# Design review: a minibinder against an RsiG-like domain

The target is an RsiG-like domain-containing protein from an Actinomycetota bacterium: MNPASLTLQELRSLRTELQNEEDAVSFVRRLAQGRLDVVREEKQKRGAGKSLDARPEQLAAVFGQQQGGGSARPPRDTEVPAHHPRLAELTTLCDTFHFADFAELSLGELDALIVALEAFEMVQSTDRKSLFGQIDELSSELVARYKNGGANINSLLE

The starting binder has 67 residues: SPIDYEEVLDEFIDMMYILKGYMSPEEFEDRFNEAEDFFEDAYNSNGDEEAKIQLEKLRAFRKEFLQ

A model of the two together, with the target as the first chain:
Amino acid sequence: MNPASLTLQELRSLRTELQNEEDAVSFVRRLAQGRLDVVREEKQKRGAGKSLDARPEQLAAVFGQQQGGGSARPPRDTEVPAHHPRLAELTTLCDTFHFADFAELSLGELDALIVALEAFEMVQSTDRKSLFGQIDELSSELVARYKNGGANINSLLE
Amino acid sequence: SPIDYEEVLDEFIDMMYILKGYMSPEEFEDRFNEAEDFFEDAYNSNGDEEAKIQLEKLRAFRKEFLQ
Repeated sequence: MNPASLTLQELRSLRTELQNEEDAVSFVRRLAQGRLDVVREEKQKRGAGKSLDARPEQLAAVFGQQQGGGSARPPRDTEVPAHHPRLAELTTLCDTFHFADFAELSLGELDALIVALEAFEMVQSTDRKSLFGQIDELSSELVARYKNGGANINSLLE
Repeated sequence: SPIDYEEVLDEFIDMMYILKGYMSPEEFEDRFNEAEDFFEDAYNSNGDEEAKIQLEKLRAFRKEFLQ
């Protein structure tokens, strides 16, 4: 990406687009991490001869009760849409590997679910890091333009 | 085209949050002074009621943002 070649309006618009994408990635990443924690705990408890007794607050966290926010501006009432491609992918993965019934899965099925969730979470974590880097580059260019007098409130009239 | 003062204020607010943590308090005061002058000049020169409405919103935002 070459932020210096963009107009001020292009910089703002692209940064907003990437921030929205980062919010979605962060939300989905946290869901995947929470689901991994629950499934790994179940596997560990089977090694000790007990099924996982999922706590209500832990289950609420893993079923998507929280919203992400990566912007410095106080979040608007923004939710990751149910049809967002990343959320749909996690939903499909969890349906395919029967996450909702994790306590009834065989050890082999539980391992397959863990591997799938780990791969998915790794992609989200990698994407999130790349998005932060791009957002930082755009933010740095915006800051430079405002500090060097290349932009002010009149620039927003363009 | 006539100026959409509500949109200009919204974009200015977005920009202030982008700049948060990157500029000194003095630099932020300069940006707010420039913004107030912009809306105030629009109202004083053209009698634009919308510019006055947005100026009042800007002053409320300024008070909260610097807290």

The site combines the target's helical residues R12, R15, S139, L142, V143, Y146 and K147 with its loop residues I153, N154, L156 and L157. The binder meets it mainly through helix 1, with help from the neighboring loops and from F38 and F39 on helix 2. At the start, helix 1 also reaches target residues A72, R73, P74 and R76.

All structures and outcomes here come from prediction, and none has been measured in the lab. Each step applies one or two swaps to the template, meaning the best design so far, and is compared with it.

## 1. M15→F and Y17→I

This pair of helix 1 swaps scores below the template. Binder M15 lies against target R12 and Y146, while binder Y17 rests on target A72, R73 and P74. The variant has no reliable placement, so its contacts cannot be read. A rigid ring may fit poorly where flexible methionine sits, but either swap could be responsible.

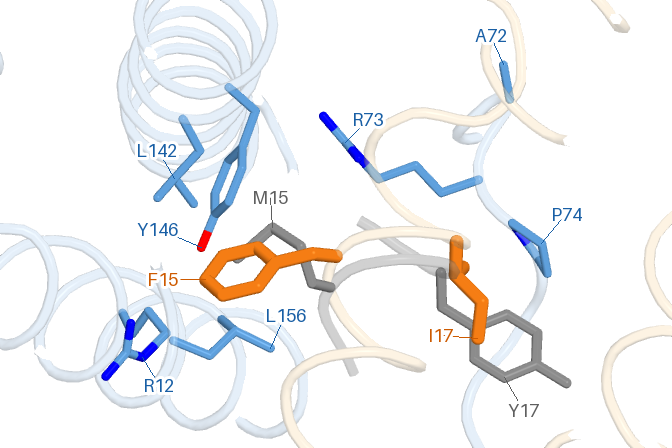
M15→F and Y17→I, with old side chains in gray, new ones in orange and target residues, including R12, R73 and Y146, in blue. Here and below, any dashes link polar atoms that lie close in one sampled model; some don't hold up in repeat predictions, and the text doesn't count them.

## 2. F12→N and D14→E

Again the variant scores below the template, and the model cannot dock it with confidence. On helix 1, binder F12 packs against target I153, and binder D14 forms a salt bridge with target R73. Glutamate keeps the charge, whereas asparagine replaces a hydrophobic ring with a small polar group. That makes F12→N the likelier cause, though the two are not separated.

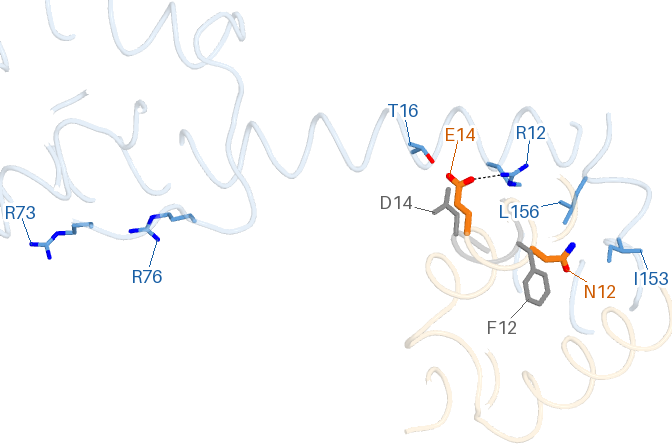
F12→N and D14→E near target I153, L156, R73 and R76.

## 3. R31→H

This helix 2 swap scores about level with the template and is not kept. The arginine only grazes target Y146, while the histidine packs against it. Binder E11, M23 and A35 also gain contacts, but binder I18 loses target L142. The extra packing brings no clear predicted benefit.

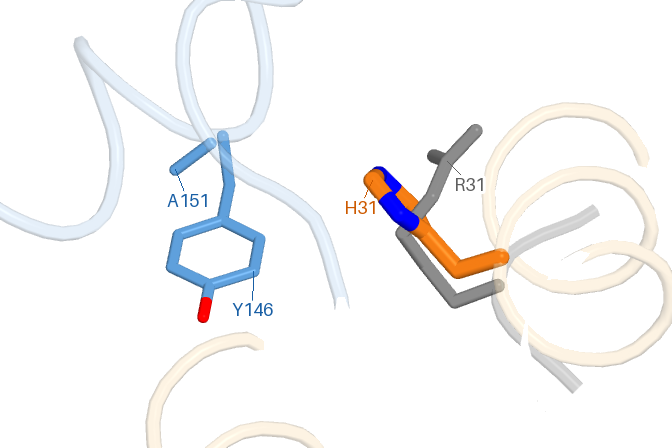
R31→H beside target Y146 and A151.

## 4. Y17→R

Arginine at this helix 1 position scores above the template and is carried forward. The tyrosine's packing on target A72, R73 and P74 disappears, and the arginine finds no lasting partner. Binder D10 also loses its salt bridge to target R73. Meanwhile, binder M15 and R31 pick up target N152, and binder A35 meets target I153. One reading is that releasing the patch around R73 lets the binder settle against the loop bearing I153.

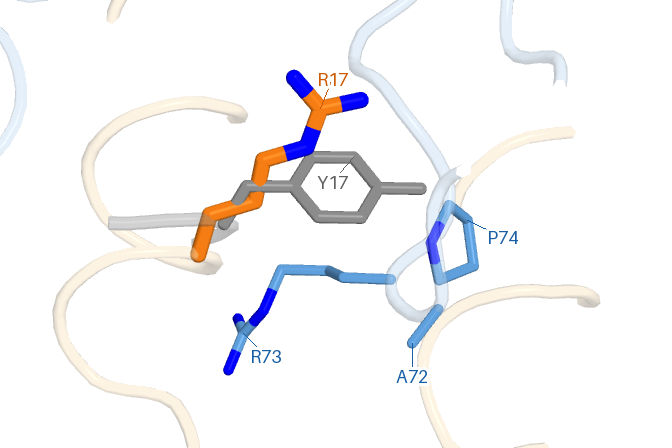
Y17→R with target A72, R73 and P74.

## 5. F12→W and F38→K

Together these score below the template and leave the binding mode uncertain. In the template, binder F12 on helix 1 covers target I153 and L156, and binder F38 on helix 2 covers target I153 and L157. Tryptophan preserves an aromatic face, but lysine brings a charge to a hydrophobic patch. The lysine is the more plausible culprit on chemical grounds.

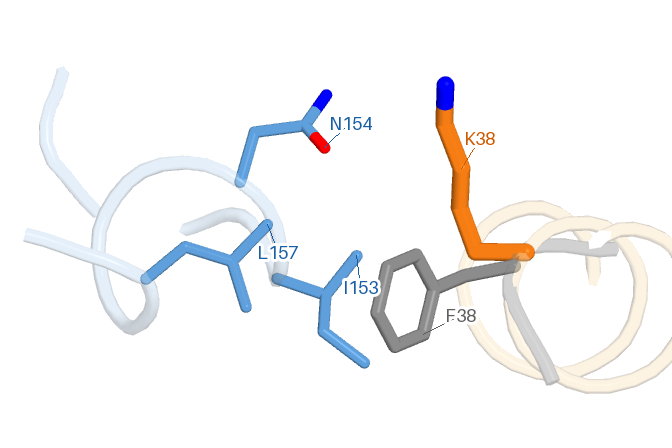
F38→K near target I153, N154 and L157, with the variant laid onto the earlier design's pose.

## 6. M15→R and L19→F

The result falls far below the template, with no dependable complex. Binder M15 now packs on target Y146, A151, N152 and L156, and binder L19, one helical turn along, on target V143 and Y146. Arginine could place a positive charge close to the target's own R12, and phenylalanine could crowd the neighboring helix surface. Either or both may contribute.

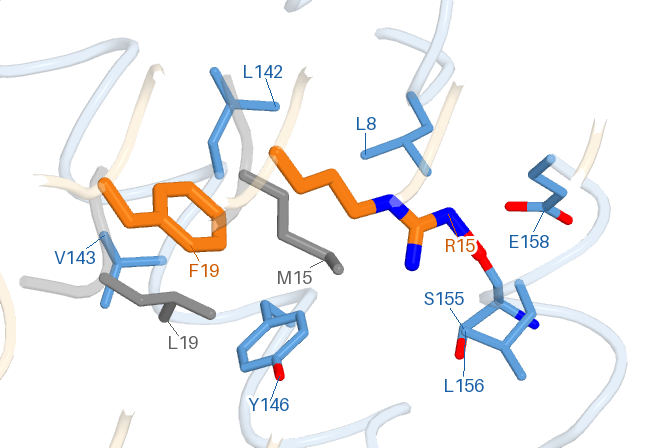
M15→R and L19→F among target L142, V143, Y146 and L156.

## 7. V8→D and A35→Y

This variant also scores far below the template. Binder V8 on helix 1 touches target I153 and L157, and binder A35 on helix 2 touches the same I153. No trustworthy pose emerges. Aspartate would be costly to bury against these aliphatic side chains, and tyrosine may be too large for an alanine's space, but the step cannot tell these explanations apart.

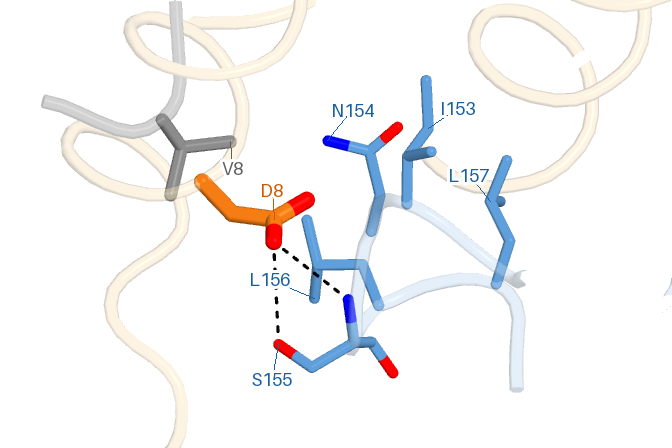
V8→D beside target I153, L156 and L157.

## 8. L19→F

Alone, this swap scores below the template. The leucine's packing on target V143 and Y146 gives way to an unsettled prediction, suggesting that this spot on helix 1 has little room for a ring. The drop is smaller than in step 6, so M15→R probably added a cost of its own there.

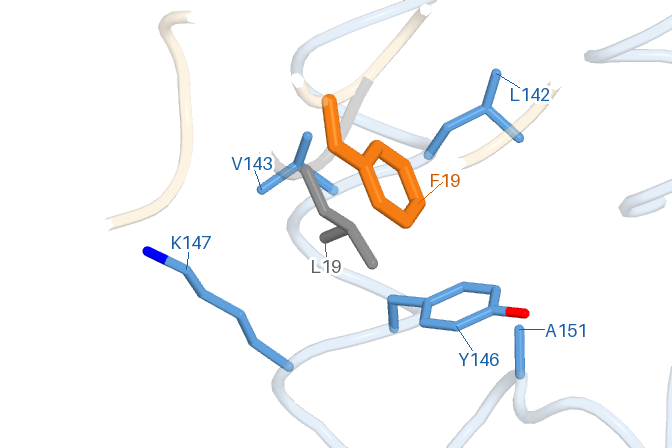
L19→F facing target L142, V143 and Y146.

## 9. M15→D

Aspartate scores above the template and joins it. The methionine packs on target Y146, A151, N152 and L156. The aspartate instead forms a salt bridge with target R12, hydrogen-bonds to target Y146, and packs on that tyrosine and target L142. Binder M16 also reaches Y146, while binder R31 lets go of target A151 and N152.

A carboxylate likely suits this otherwise greasy stretch because two polar partners are within reach. That would also fit the poor showing of arginine here in step 6.

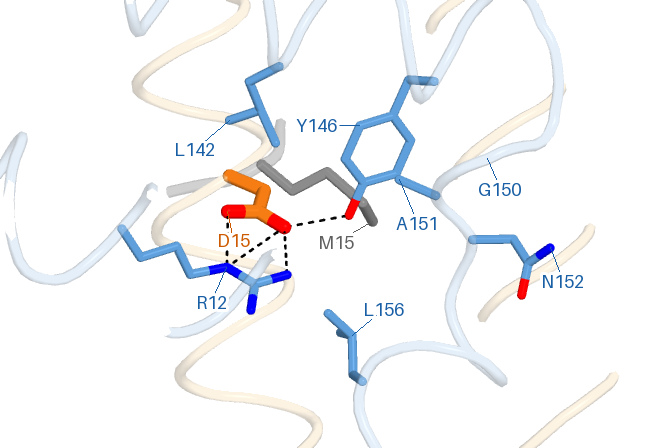
M15→D with target R12, L142, Y146 and L156.

## 10. E34→M

Methionine at this helix 2 position scores below the template. The glutamate only brushes target I153, whereas the methionine packs on target N152. Binder E11 gains packing on target R12, and binder R31 gains a hydrogen bond to the backbone of target Y146. These added contacts do not explain the decline.

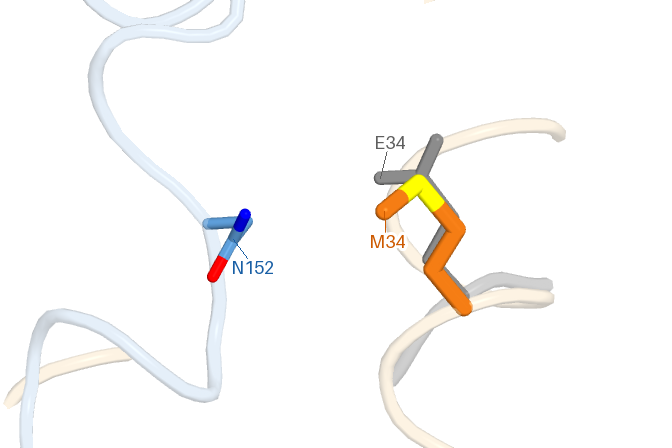
E34→M next to target N152.

## 11. D15→A and M23→R

The pair lands far below the template, and the binder's position becomes unreliable. Alanine can make neither D15's salt bridge to target R12 nor its hydrogen bond to target Y146. Binder M23, in the loop after helix 1, only skims target K147, where an arginine would bring like charges together. Losing the aspartate looks the more serious change.

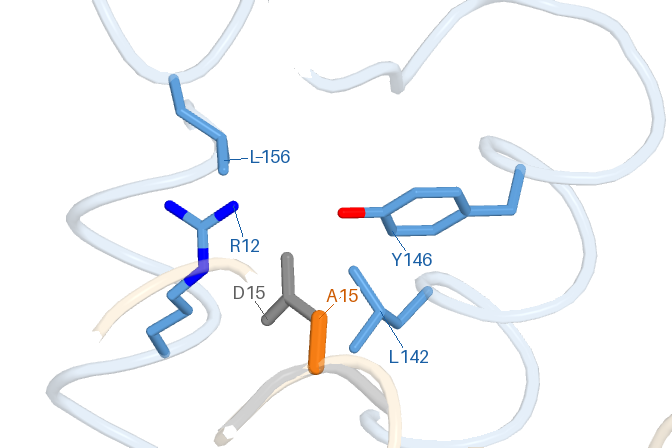
D15→A near target R12, L142 and Y146, with the variant laid onto the earlier design's pose.

## 12. F12→W

This time tryptophan, introduced alone, scores above the template and is retained. Binder F12 contacts just target I153 in this background, while the larger ring spans target I153 and L156. Binder V8 and E11 give up L156, and E11 gains packing on target R12. One broad ring may cover this hydrophobic patch better. The result also points toward F38→K as the problem in step 5, although the template has changed since then.

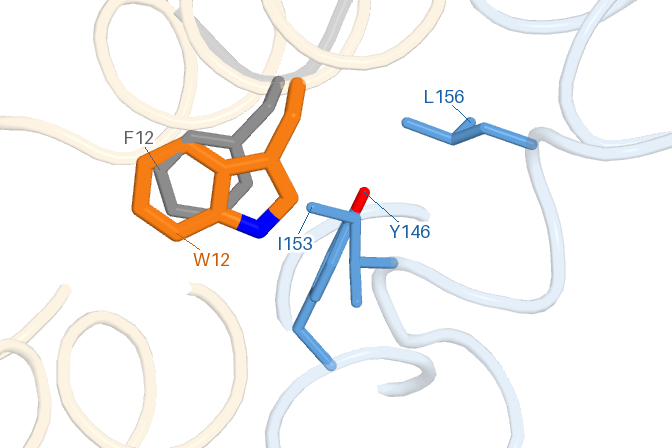
F12→W with target Y146, I153 and L156.

## 13. E11→T and S24→T

The double swap scores above the template, and both threonines are carried forward. Binder E11 on helix 1 packs on target R12 and forms a salt bridge with it. T11 gives up the bridge but keeps the packing and adds target L156 and L157. Binder position 24, in the loop, has no persistent contact before or after.

Threonine's methyl group plausibly suits the two leucines while binder D15 still pairs with target R12. The contacts point to position 11, but neither swap is tested alone.

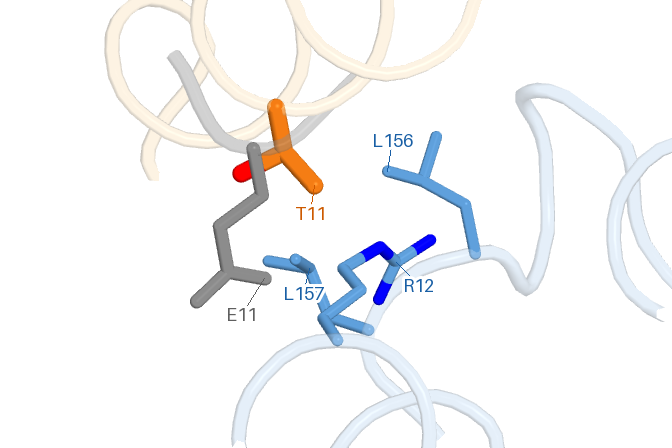
E11→T beside target R12, L156 and L157.

## 14. D15→A

By itself, this swap scores far below the template. The aspartate links target R12 and Y146 and packs on target L142, and without it no convincing complex forms. Alanine favors helices and is unlikely to clash, so the missing interactions are the probable cause. This swap could therefore account for step 11 without any help from M23→R.

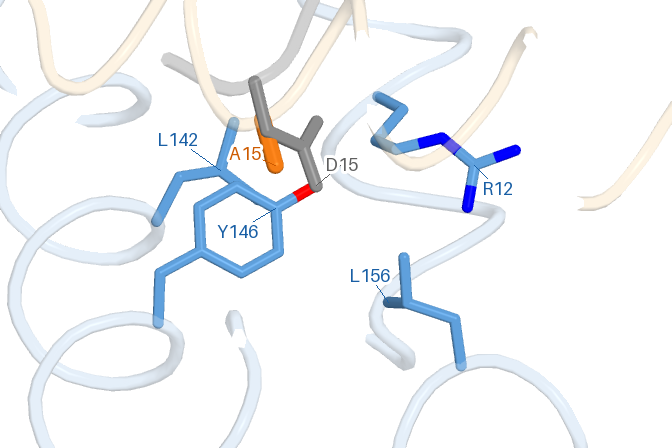
D15→A with target R12, L142, Y146 and L156.

## 15. I18→R

Arginine here drops the design far below the template. Binder I18, on helix 1, nestles against target R15, S139 and L142, and its replacement leaves the pose in doubt. A long cationic side chain probably fills that space poorly and may be repelled by target R15.

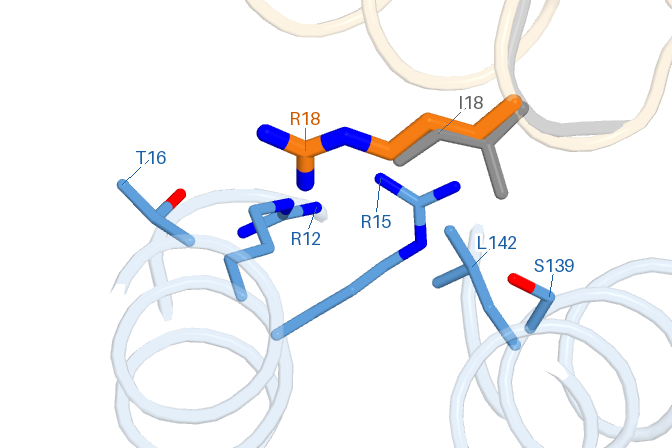
I18→R near target R12, R15, S139 and L142, with the variant laid onto the earlier design's pose.

## 16. I3→V and L19→V

These swaps score about even with the template, which stays as it is. Binder position 3, in the N-terminal loop, makes no steady contact with either side chain. Binder V19 keeps the leucine's packing on target L142 and V143 but no longer reaches target Y146, and binder M23 loses target K147. Position 19 seems to tolerate shrinking better than the enlargement of step 8.

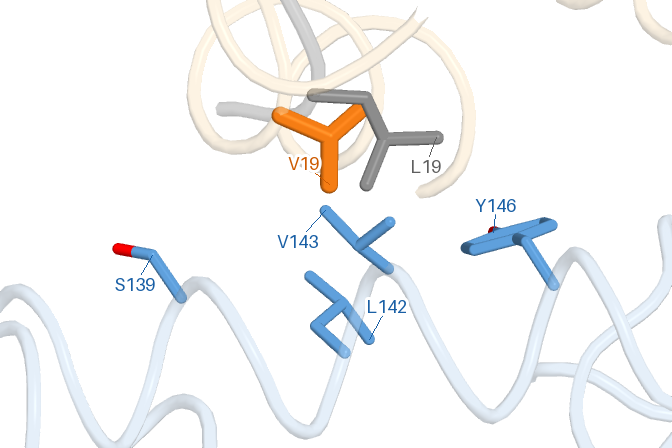
L19→V facing target L142, V143 and Y146.

## 17. W12→M and M23→Q

This combination scores far below the template. Binder M12 still touches target I153 and L156, as the tryptophan does. In the loop, Q23 only grazes target Y146 and K147, where M23 packs on K147. Other contacts fall away too: binder V8 from target I153, binder L19 from target L142, and binder Y22 from target S139. Both swaps reduce hydrophobic surface and may loosen the whole interface, but their shares are unknown.

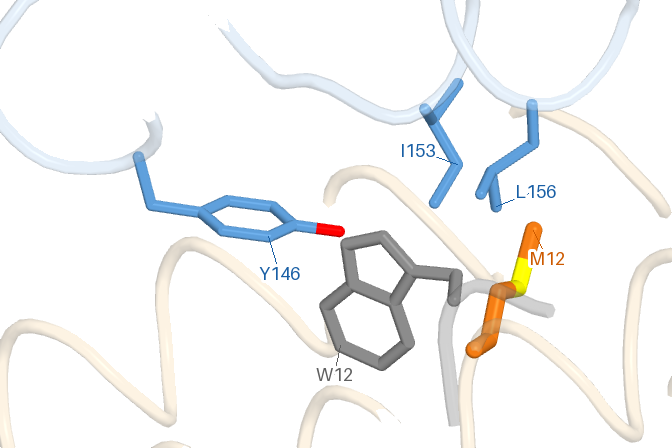
W12→M with target Y146, I153 and L156.

## 18. L19→V and Y22→G

The pair scores above the template, and both swaps are kept. Binder V19 again holds target L142 and V143 while releasing Y146. In the loop, binder Y22 hydrogen-bonds to target D136 and packs on target S139 and V143. Glycine gives all of that up and makes a backbone hydrogen bond to target K147.

Its flexibility may let the loop approach the lysine more comfortably. L19→V made little difference alongside I3→V in step 16, which hints that glycine drives the gain, though the two swaps may work together.

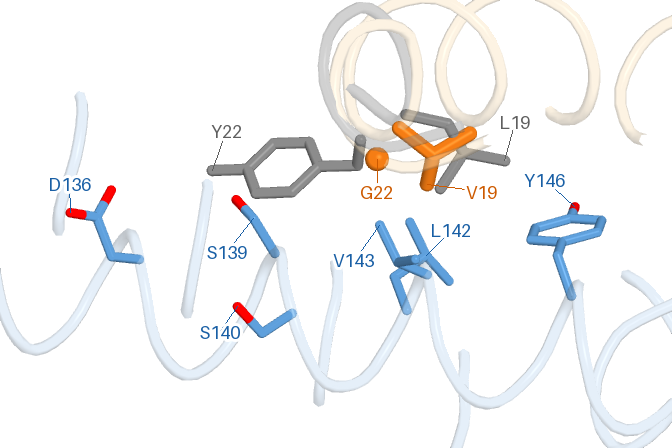
L19→V and Y22→G near target D136, S139, L142 and V143.

## The resulting design and what the predictions favor

The best design overall comes from step 18: SPIDYEEVLDTWIDDMRIVKGGMTPEEFEDRFNEAEDFFEDAYNSNGDEEAKIQLEKLRAFRKEFLQ

It carries E11→T, F12→W, M15→D, Y17→R, L19→V, Y22→G and S24→T. It scores far above the starting binder, and its interface is predicted with confidence.

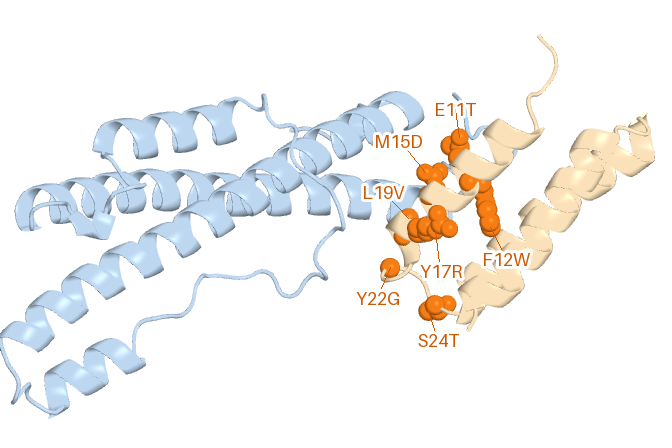
The final complex, with the target in pale blue, the binder in pale orange and side chains that differ from the start as orange spheres.

The predictions favor an aspartate at binder position 15, bridging target R12 and Y146. This is the best-supported feature, since introducing it helps and cutting it back to alanine costs heavily.

They also favor hydrophobic cover for target I153, L156 and L157. Tryptophan at binder position 12 has direct support, with V8, T11, F38 and F39 around it. Against target L142 and V143, compact aliphatic side chains do well: isoleucine at binder position 18 and leucine or valine at 19. Target K147 is met by the backbone of binder G22 and by M23 and E27, though their individual value is untested.

The clearest things to avoid are arginine at binder position 18 and phenylalanine at 19. Paired swaps also caution against arginine at 15 and against polar or charged residues at 8, 12 and 38. Contact with the target's R73 patch appears dispensable, and extra packing from binder positions 31 and 34 brings no predicted gain in the swaps tried.